# Designing a minibinder against a Selaginella repeat protein

Our target was the pentacotripeptide-repeat region of a PRORP domain-containing protein from Selaginella moellendorffii.

Target sequence: MVAAYGYNGQGKAGLMVFHRMVMEGVEPDDILYICVLCLCGHAGLYKDGLEEYLSLQGDFGMVPTMEHFVCVADLLGRAGHTSQAQELLESMPFDADGTAWKLLLTNCKLHGDFGRAEIFGEKLLKASPQASATYVLLSHLYRERNLKSSS

Starting binder: QKKKLYELMLKMAEESGGSPEVKEYWKTRVYSFLEEADDDDDDEEFLRFFVEFNKFMQEVRAQ

The two are predicted to dock like this:
Amino acid sequence: MVAAYGYNGQGKAGLMVFHRMVMEGVEPDDILYICVLCLCGHAGLYKDGLEEYLSLQGDFGMVPTMEHFVCVADLLGRAGHTSQAQELLESMPFDADGTAWKLLLTNCKLHGDFGRAEIFGEKLLKASPQASATYVLLSHLYRERNLKSSS
Amino acid sequence: QKKKLYELMLKMAEESGGSPEVKEYWKTRVYSFLEEADDDDDDEEFLRFFVEFNKFMQEVRAQ
């Protein structure tokens, strides 16, 4: 239910359903919070997502998992805060996998942050060395950076 | 709406395992952001603070 709201761009409605569930005594778990963070990222509600990330810790005493950190980094990156997304992912007590770097690479492409796109692409290649599409993607991003920065 | 985010940060700082001086430092910084009437134009400053706060919470938990 909550995840479907994120995919349809109805993030506020999904958050209302989540909050209603909590008010009715449903105790959220890791998976439910991942769904909530994901819907915030897709809906562009990054401050609401930061609030929910803190709420899992402050209201429910949960310790964030790698998936929670990746979701928060992704929602920051989708909002154009690619430097903060990088710093969050690098400060977490987990080793990021290729999925995490691919998400941030996509966010950097969206926002024209070619310097970070190169960094994330290199990390993705190290995590998934057989991913030849990553190498091609990096080549295209590097050429785009040179065209835009030629001024 | 932003008020709840700051209230959560204050609660987490108070409930942390940090020293009284460290707790007061973080609470003072949160209060400085609460006093801003318009924080929309300085999201980058707040987000740098948010990442610093999150790192602090992870370091305290690692102790």
């Amino acid at each position: 239910m909550v995840a479907a709201y994120g995919y349809n761009g109805q993030g506020k409605a999904g958050l209302m359903v989540f909050h209603r569930m909590v008010m009715e005594g449903v105790e959220p778990d890791d998976i439910l919070y991942i769904c909530v963070l994901c819907l915030c990222g897709h809906a562009g509600l990054y401050k609401d997502g930061l609030e929910e990330y803190l709420s899992l810790q402050g209201d429910f005493g949960m310790v964030p998992t790698m998936e929670h950190f990746v979701c928060v980094a992704d929602l920051l990156g989708r909002a154009g805060h690619t430097s903060q997304a990088q710093e969050l992912l690098e400060s977490m007590p987990f080793d990021a996998d290729g999925t995490a770097w691919k998400l941030l690479l996509t966010n950097c492409k969206l926002h024209g942050d070619f310097g970070r796109a190169e960094i994330f692409g290199e990390k993705l290649l190290k995590a998934s060395p057989q991913a030849s599409a990553t190498y091609v993607l990096l080549s295209h991003l590097y050429r785009e950076r040179n065209l835009k920065s030629s001024s | 709406q932003k008020k709840k985010l700051y209230e959560l940060m204050l609660k987490m700082a108070e409930e942390s395992g940090g020293s009284p001086e460290v707790k007061e430092y973080w609470k003072t910084r949160v209060y400085s952001f609460l006093e801003e009437a318009d924080d929309d134009d300085d999201d980058e400053e707040f987000l740098r603070f948010f990442v610093e706060f999150n790192k602090f919470m992870q370091e305290v938990r690692a102790q």

None of these binders was made or assayed, so every structure and binding effect here is a prediction.

## The third helix

We begin with R61Y, in the binder's third helix, which was predicted to strengthen binding. Arginine had hydrogen-bonded to target Q57 and lain against Q57 and V63. Tyrosine did the same and also reached P64, probably because a flat ring suits that nonpolar loop surface. This became the working design.

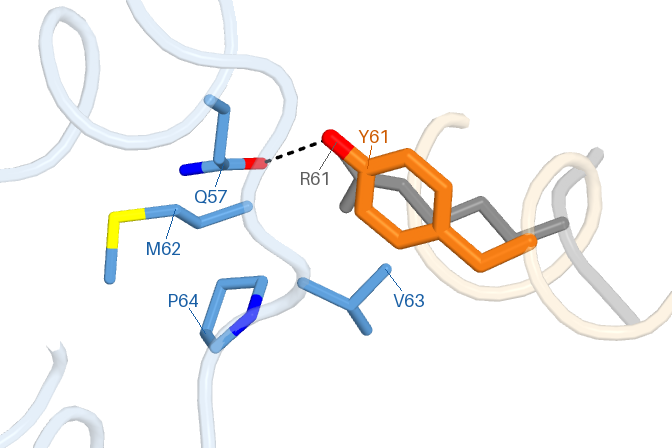
R61Y beside target Q57, V63 and P64, with the old side chain gray, the new one orange and target residues blue. These views use one predicted model apiece and draw its polar contacts as dashes; a bond that most other predictions lack is treated as absent in the text.

The second step, L47F in the same helix, was disfavored by the calculation. Leucine had nestled among target Y46, L76, H81 and Q84. Phenylalanine kept L76 and H81 and found L50, but let go of Y46 and Q84, while binder D43 lost its hydrogen bond to Y46. The rigid ring apparently fitted this site less well, and leucine stayed.

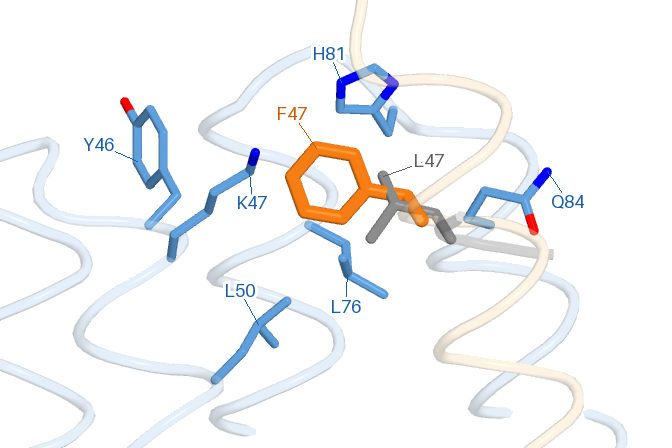
L47F among target Y46, L50, L76, H81 and Q84.

## Across both contact helices

Next came L5N and L8R in the first helix, with N54Y in the third, and the modelled interface deteriorated sharply. N5 hydrogen-bonded to target E51 but left L50, and R8 formed a salt bridge with target D59. Y54 traded a hydrogen bond to target Y53 for bonds to the backbone of L88 and M92. Perhaps these polar gains could not repay the loss of the leucines, though we cannot separate the mutations.

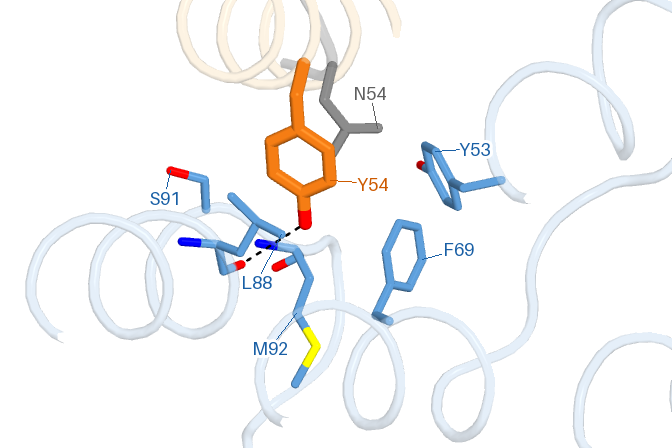
N54Y with target Y53, F69, L88, S91 and M92.

Back on the working design, Q1K, L5V and Y61V were together predicted to bind far worse. The binder's first residue lost its hydrogen bond to target D48. The shorter V5 no longer reached target L50, and V61 held only V63, giving up Q57 and P64. Both valines may simply have been too small.

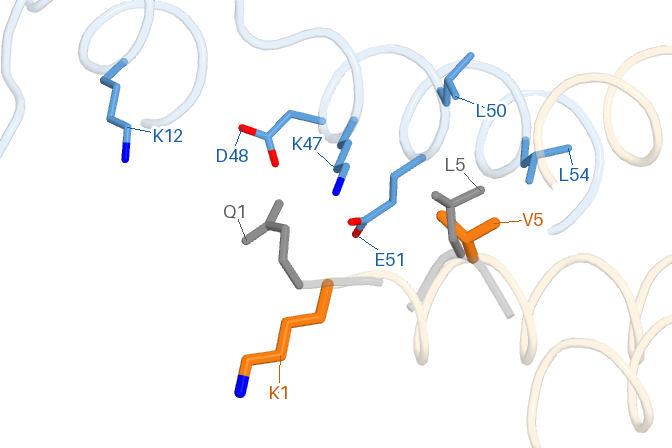
L5V and Q1K near target K47, D48, L50, E51 and L54.

The fifth step combined D38Y, N54V and K55Y, and was expected to reduce affinity greatly. Binder D38, in a loop, had made no stable contact, whereas N54 had hydrogen-bonded to target Y53 and K55 had rested on S91. The variant could not be placed reliably on the target, so there were no new contacts to interpret.

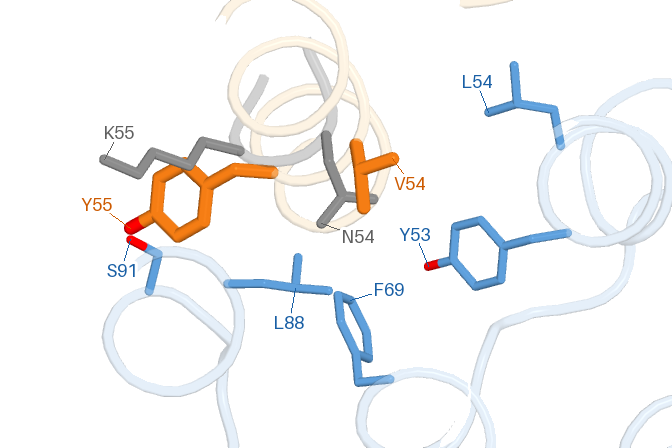
N54V and K55Y with target Y53, F69, L88 and S91.

With M12F and D38T, the calculation strongly disfavored the design. Binder M12 had lain across target L54, Q57 and G58, but phenylalanine found no lasting contact, and neighboring K11 lost its hydrogen bond to the G58 backbone. Binder position 38 stayed away from the target. My inference is that flexible methionine followed this surface better than a ring could.

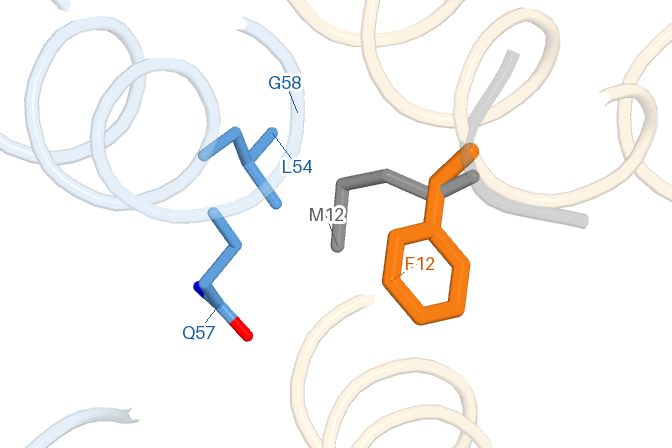
M12F beside target L54, Q57 and G58.

K11V with E44A was also predicted to weaken binding considerably. Valine, short and unable to donate a side-chain hydrogen bond, lost the lysine's hold on the target's G58 backbone. Binder position 44 only grazed the target before and after, which points toward K11V without proving it.

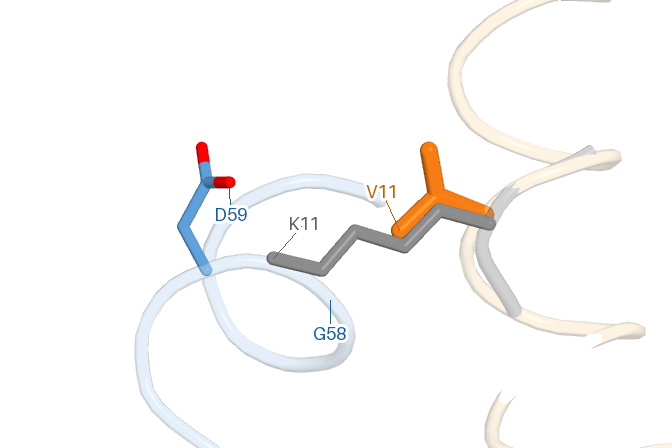
K11V beside target G58 and D59.

Step eight introduced D43Y, L47Q and N54S along the third helix, and the modelled interface deteriorated severely. D43 had formed a hydrogen bond to target Y46 and a salt bridge with K47, L47 had occupied the site by target L76, and N54 had bonded to target Y53. With all of them replaced, no dependable binding arrangement emerged. The working design still carried only R61Y.

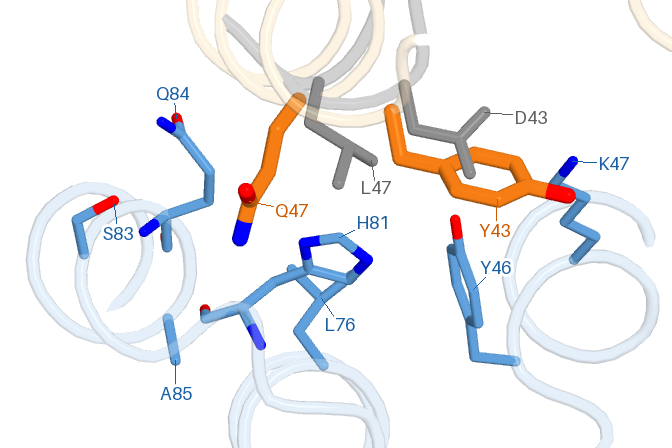
L47Q and D43Y, with the variant laid onto the earlier design's pose, near target Y46, K47, L76, H81 and Q84.

## The amino terminus and the edges of the interface

Now consider Q1S, K2Y and Q58I, which together were expected to enhance affinity. Binder K2 had sat close to the like charge of target K47, and tyrosine kept the contact without that repulsion. In the third helix, I58 met target F69 and P93 as glutamine had, but offered them a hydrocarbon surface. Either change might have outweighed the loss of Q1's hydrogen bond to target D48 and of binder D43's bonds to Y46 and K47. All three mutations were carried forward.

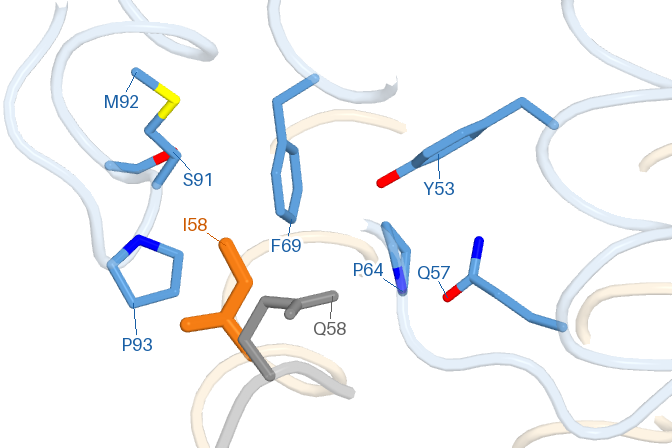
Q58I with target P64, F69, M92 and P93.

The calculation favored the next pair, E15R and V51L. In the first helix, E15 had hardly reached target G58, whereas arginine settled against it. In the third, leucine kept valine's contacts with target Q84 and E87 and extended to L88, plausibly adding hydrophobic burial. Binder Y2 also gained a hydrogen bond to target Y46. The credit cannot be divided, and both mutations joined the working design.

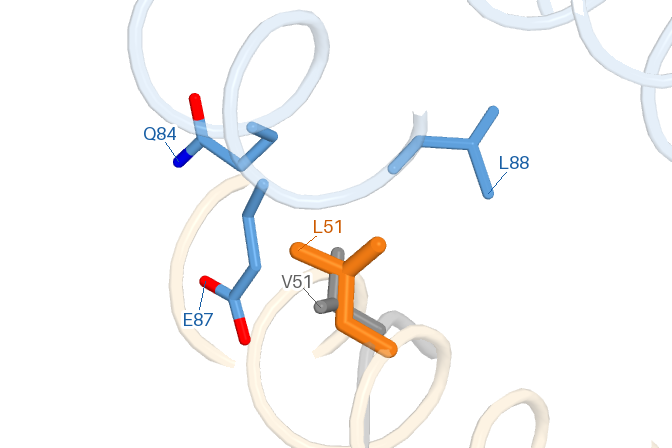
V51L against target Q84, E87 and L88.

Y2Q with L51H was predicted to bind much worse. Q2 gave up the tyrosine's hold on target Y46 and only brushed K47. H51 touched target E87 but neither Q84 nor L88, and binder K55 lost its salt bridge to E87. Binder D43 recovered its bonds to target Y46 and K47, evidently without making up the difference.

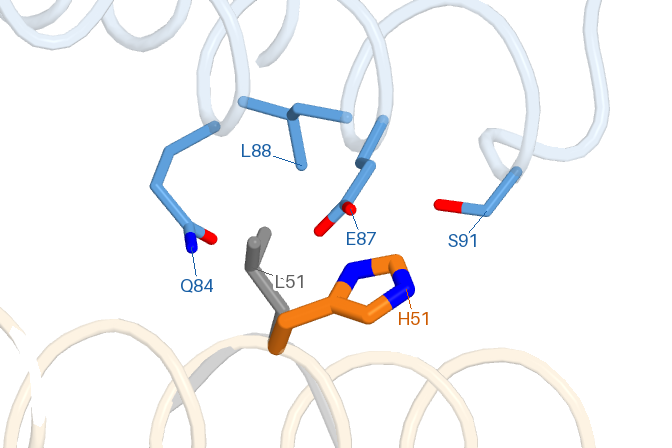
L51H with target Q84, E87, L88 and S91.

Step twelve changed only one residue, L51Q, and was predicted to weaken binding. Glutamine hydrogen-bonded to both the side chain and backbone of target Q84, yet lost L88. Because this mutation stood alone, it suggests that leucine's nonpolar packing was worth more here than new hydrogen bonds.

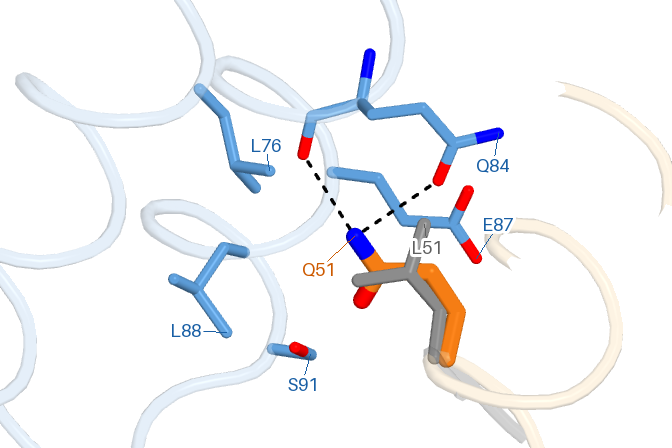
L51Q with target L76, Q84, E87 and L88.

## Around target L54 and Y53

When L5D, M12N and D43E were applied to the working design, the modelled interface deteriorated. D5 formed a salt bridge with target K47, but lost L50 and sat near the like charge of E51. N12 exchanged packing on target L54 for hydrogen bonds to the backbone of L54 and G58. E43 bonded to target Y46 and H81, while binder Y2 lost its bond to Y46. Again, added polar contacts seemed a poor substitute for hydrophobic ones.

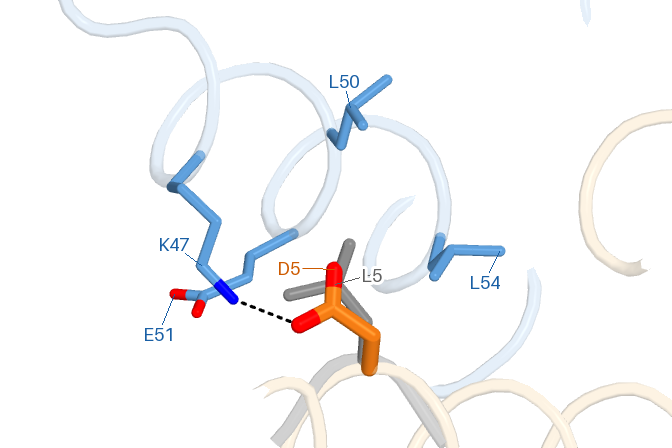
L5D among target K47, L50, E51 and L54.

A more conservative set, L5M, M12I and N54D, was disfavored by the calculation too. M5 retained leucine's partners and added target K47, I12 retained methionine's and added target G58, and D54 still hydrogen-bonded to target Y53. These contacts do not explain the result, although partly burying the new aspartate's charge could have been costly.

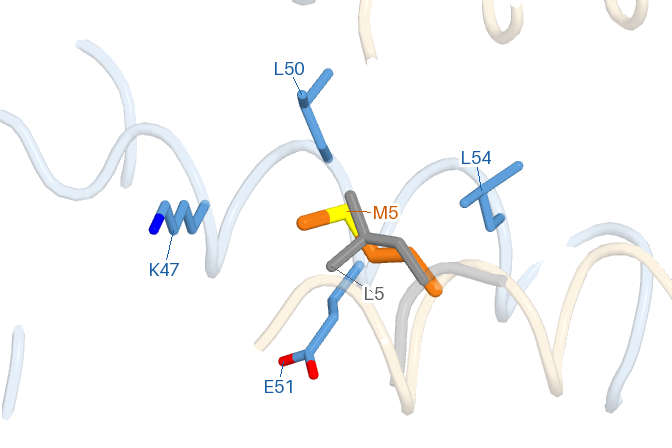
L5M among target K47, L50, E51 and L54.

L51I together with N54I was expected to reduce affinity substantially. I51 touched the same target residues as leucine, Q84, E87 and L88. I54 still lay against target Y53 but could not hydrogen-bond to it. Elsewhere, binder F50 lost Y53 and binder Y61 lost Q57, so these beta-branched side chains may have altered how the third helix sat.

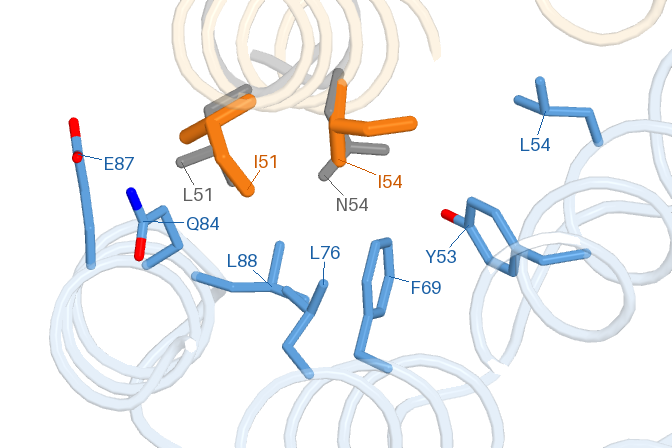
L51I and N54I with target Y53, Q84, E87 and L88.

Then D43S, K55V and Y61F were predicted to bind far worse than the working design. S43 lost touch with target H81, and V55 gave up the salt bridge to target E87. F61 kept the ring's packing on target Q57, V63 and P64, but lacked the hydroxyl that had bonded to Q57. Binder Y2 also lost its bond to target Y46. Any of these losses could have contributed.

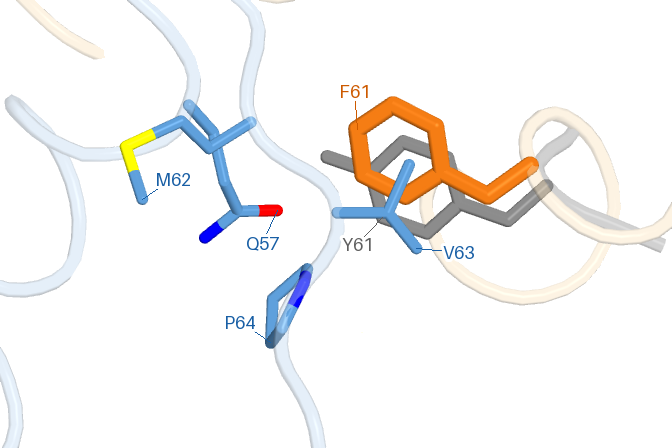
Y61F beside target Q57, V63 and P64.

## What this target asks of a binder

The best design was therefore the one from step ten, carrying Q1S, K2Y, E15R, V51L, Q58I and R61Y. It had a confidently modelled interface and was predicted to bind far better than the starting binder.

Final binder: SYKKLYELMLKMAERSGGSPEVKEYWKTRVYSFLEEADDDDDDEEFLRFFLEFNKFMIEVYAQ

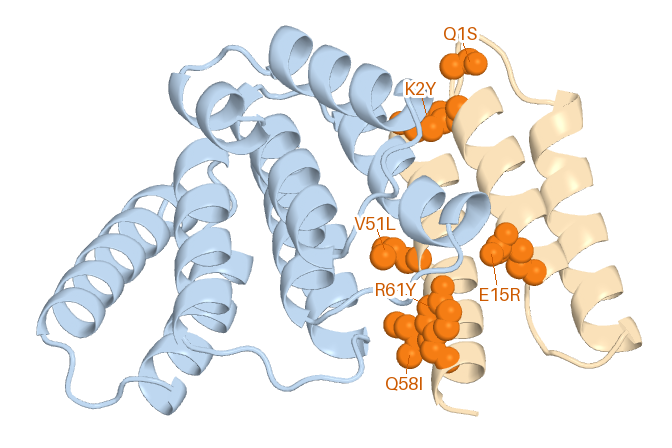
The final complex, with the target pale blue, the binder pale orange and side chains that differ from the start as orange spheres.

So what did the predictions favor? At the center, they favored hydrophobic side chains of the right shape: binder L5, L8, M9, M12 and F50 around target L54, binder L47 by target L76, binder L51 reaching target L88, and binder I58 on target F69 and P93.

Around that core, they favored tyrosines that both packed and hydrogen-bonded, with binder Y2 at target Y46 and binder Y61 at target Q57. The preferred design also had binder K11 and R15 by target G58, salt bridges from K11 to target D59 and from binder K55 to target E87, and the small, neutral binder N54 bonded to target Y53. Every variant that replaced N54 fared worse, though always alongside other mutations.

The firmest lessons came from single mutations: the predictions preferred tyrosine to arginine at binder position 61, leucine to phenylalanine at 47, and leucine to glutamine at 51. More tentatively, they argued against polar or shortened residues at binder position 5, a ring at 12, and like charges facing target K47 or E51. Above all, they discouraged trading well-fitted hydrophobic packing for extra hydrogen bonds.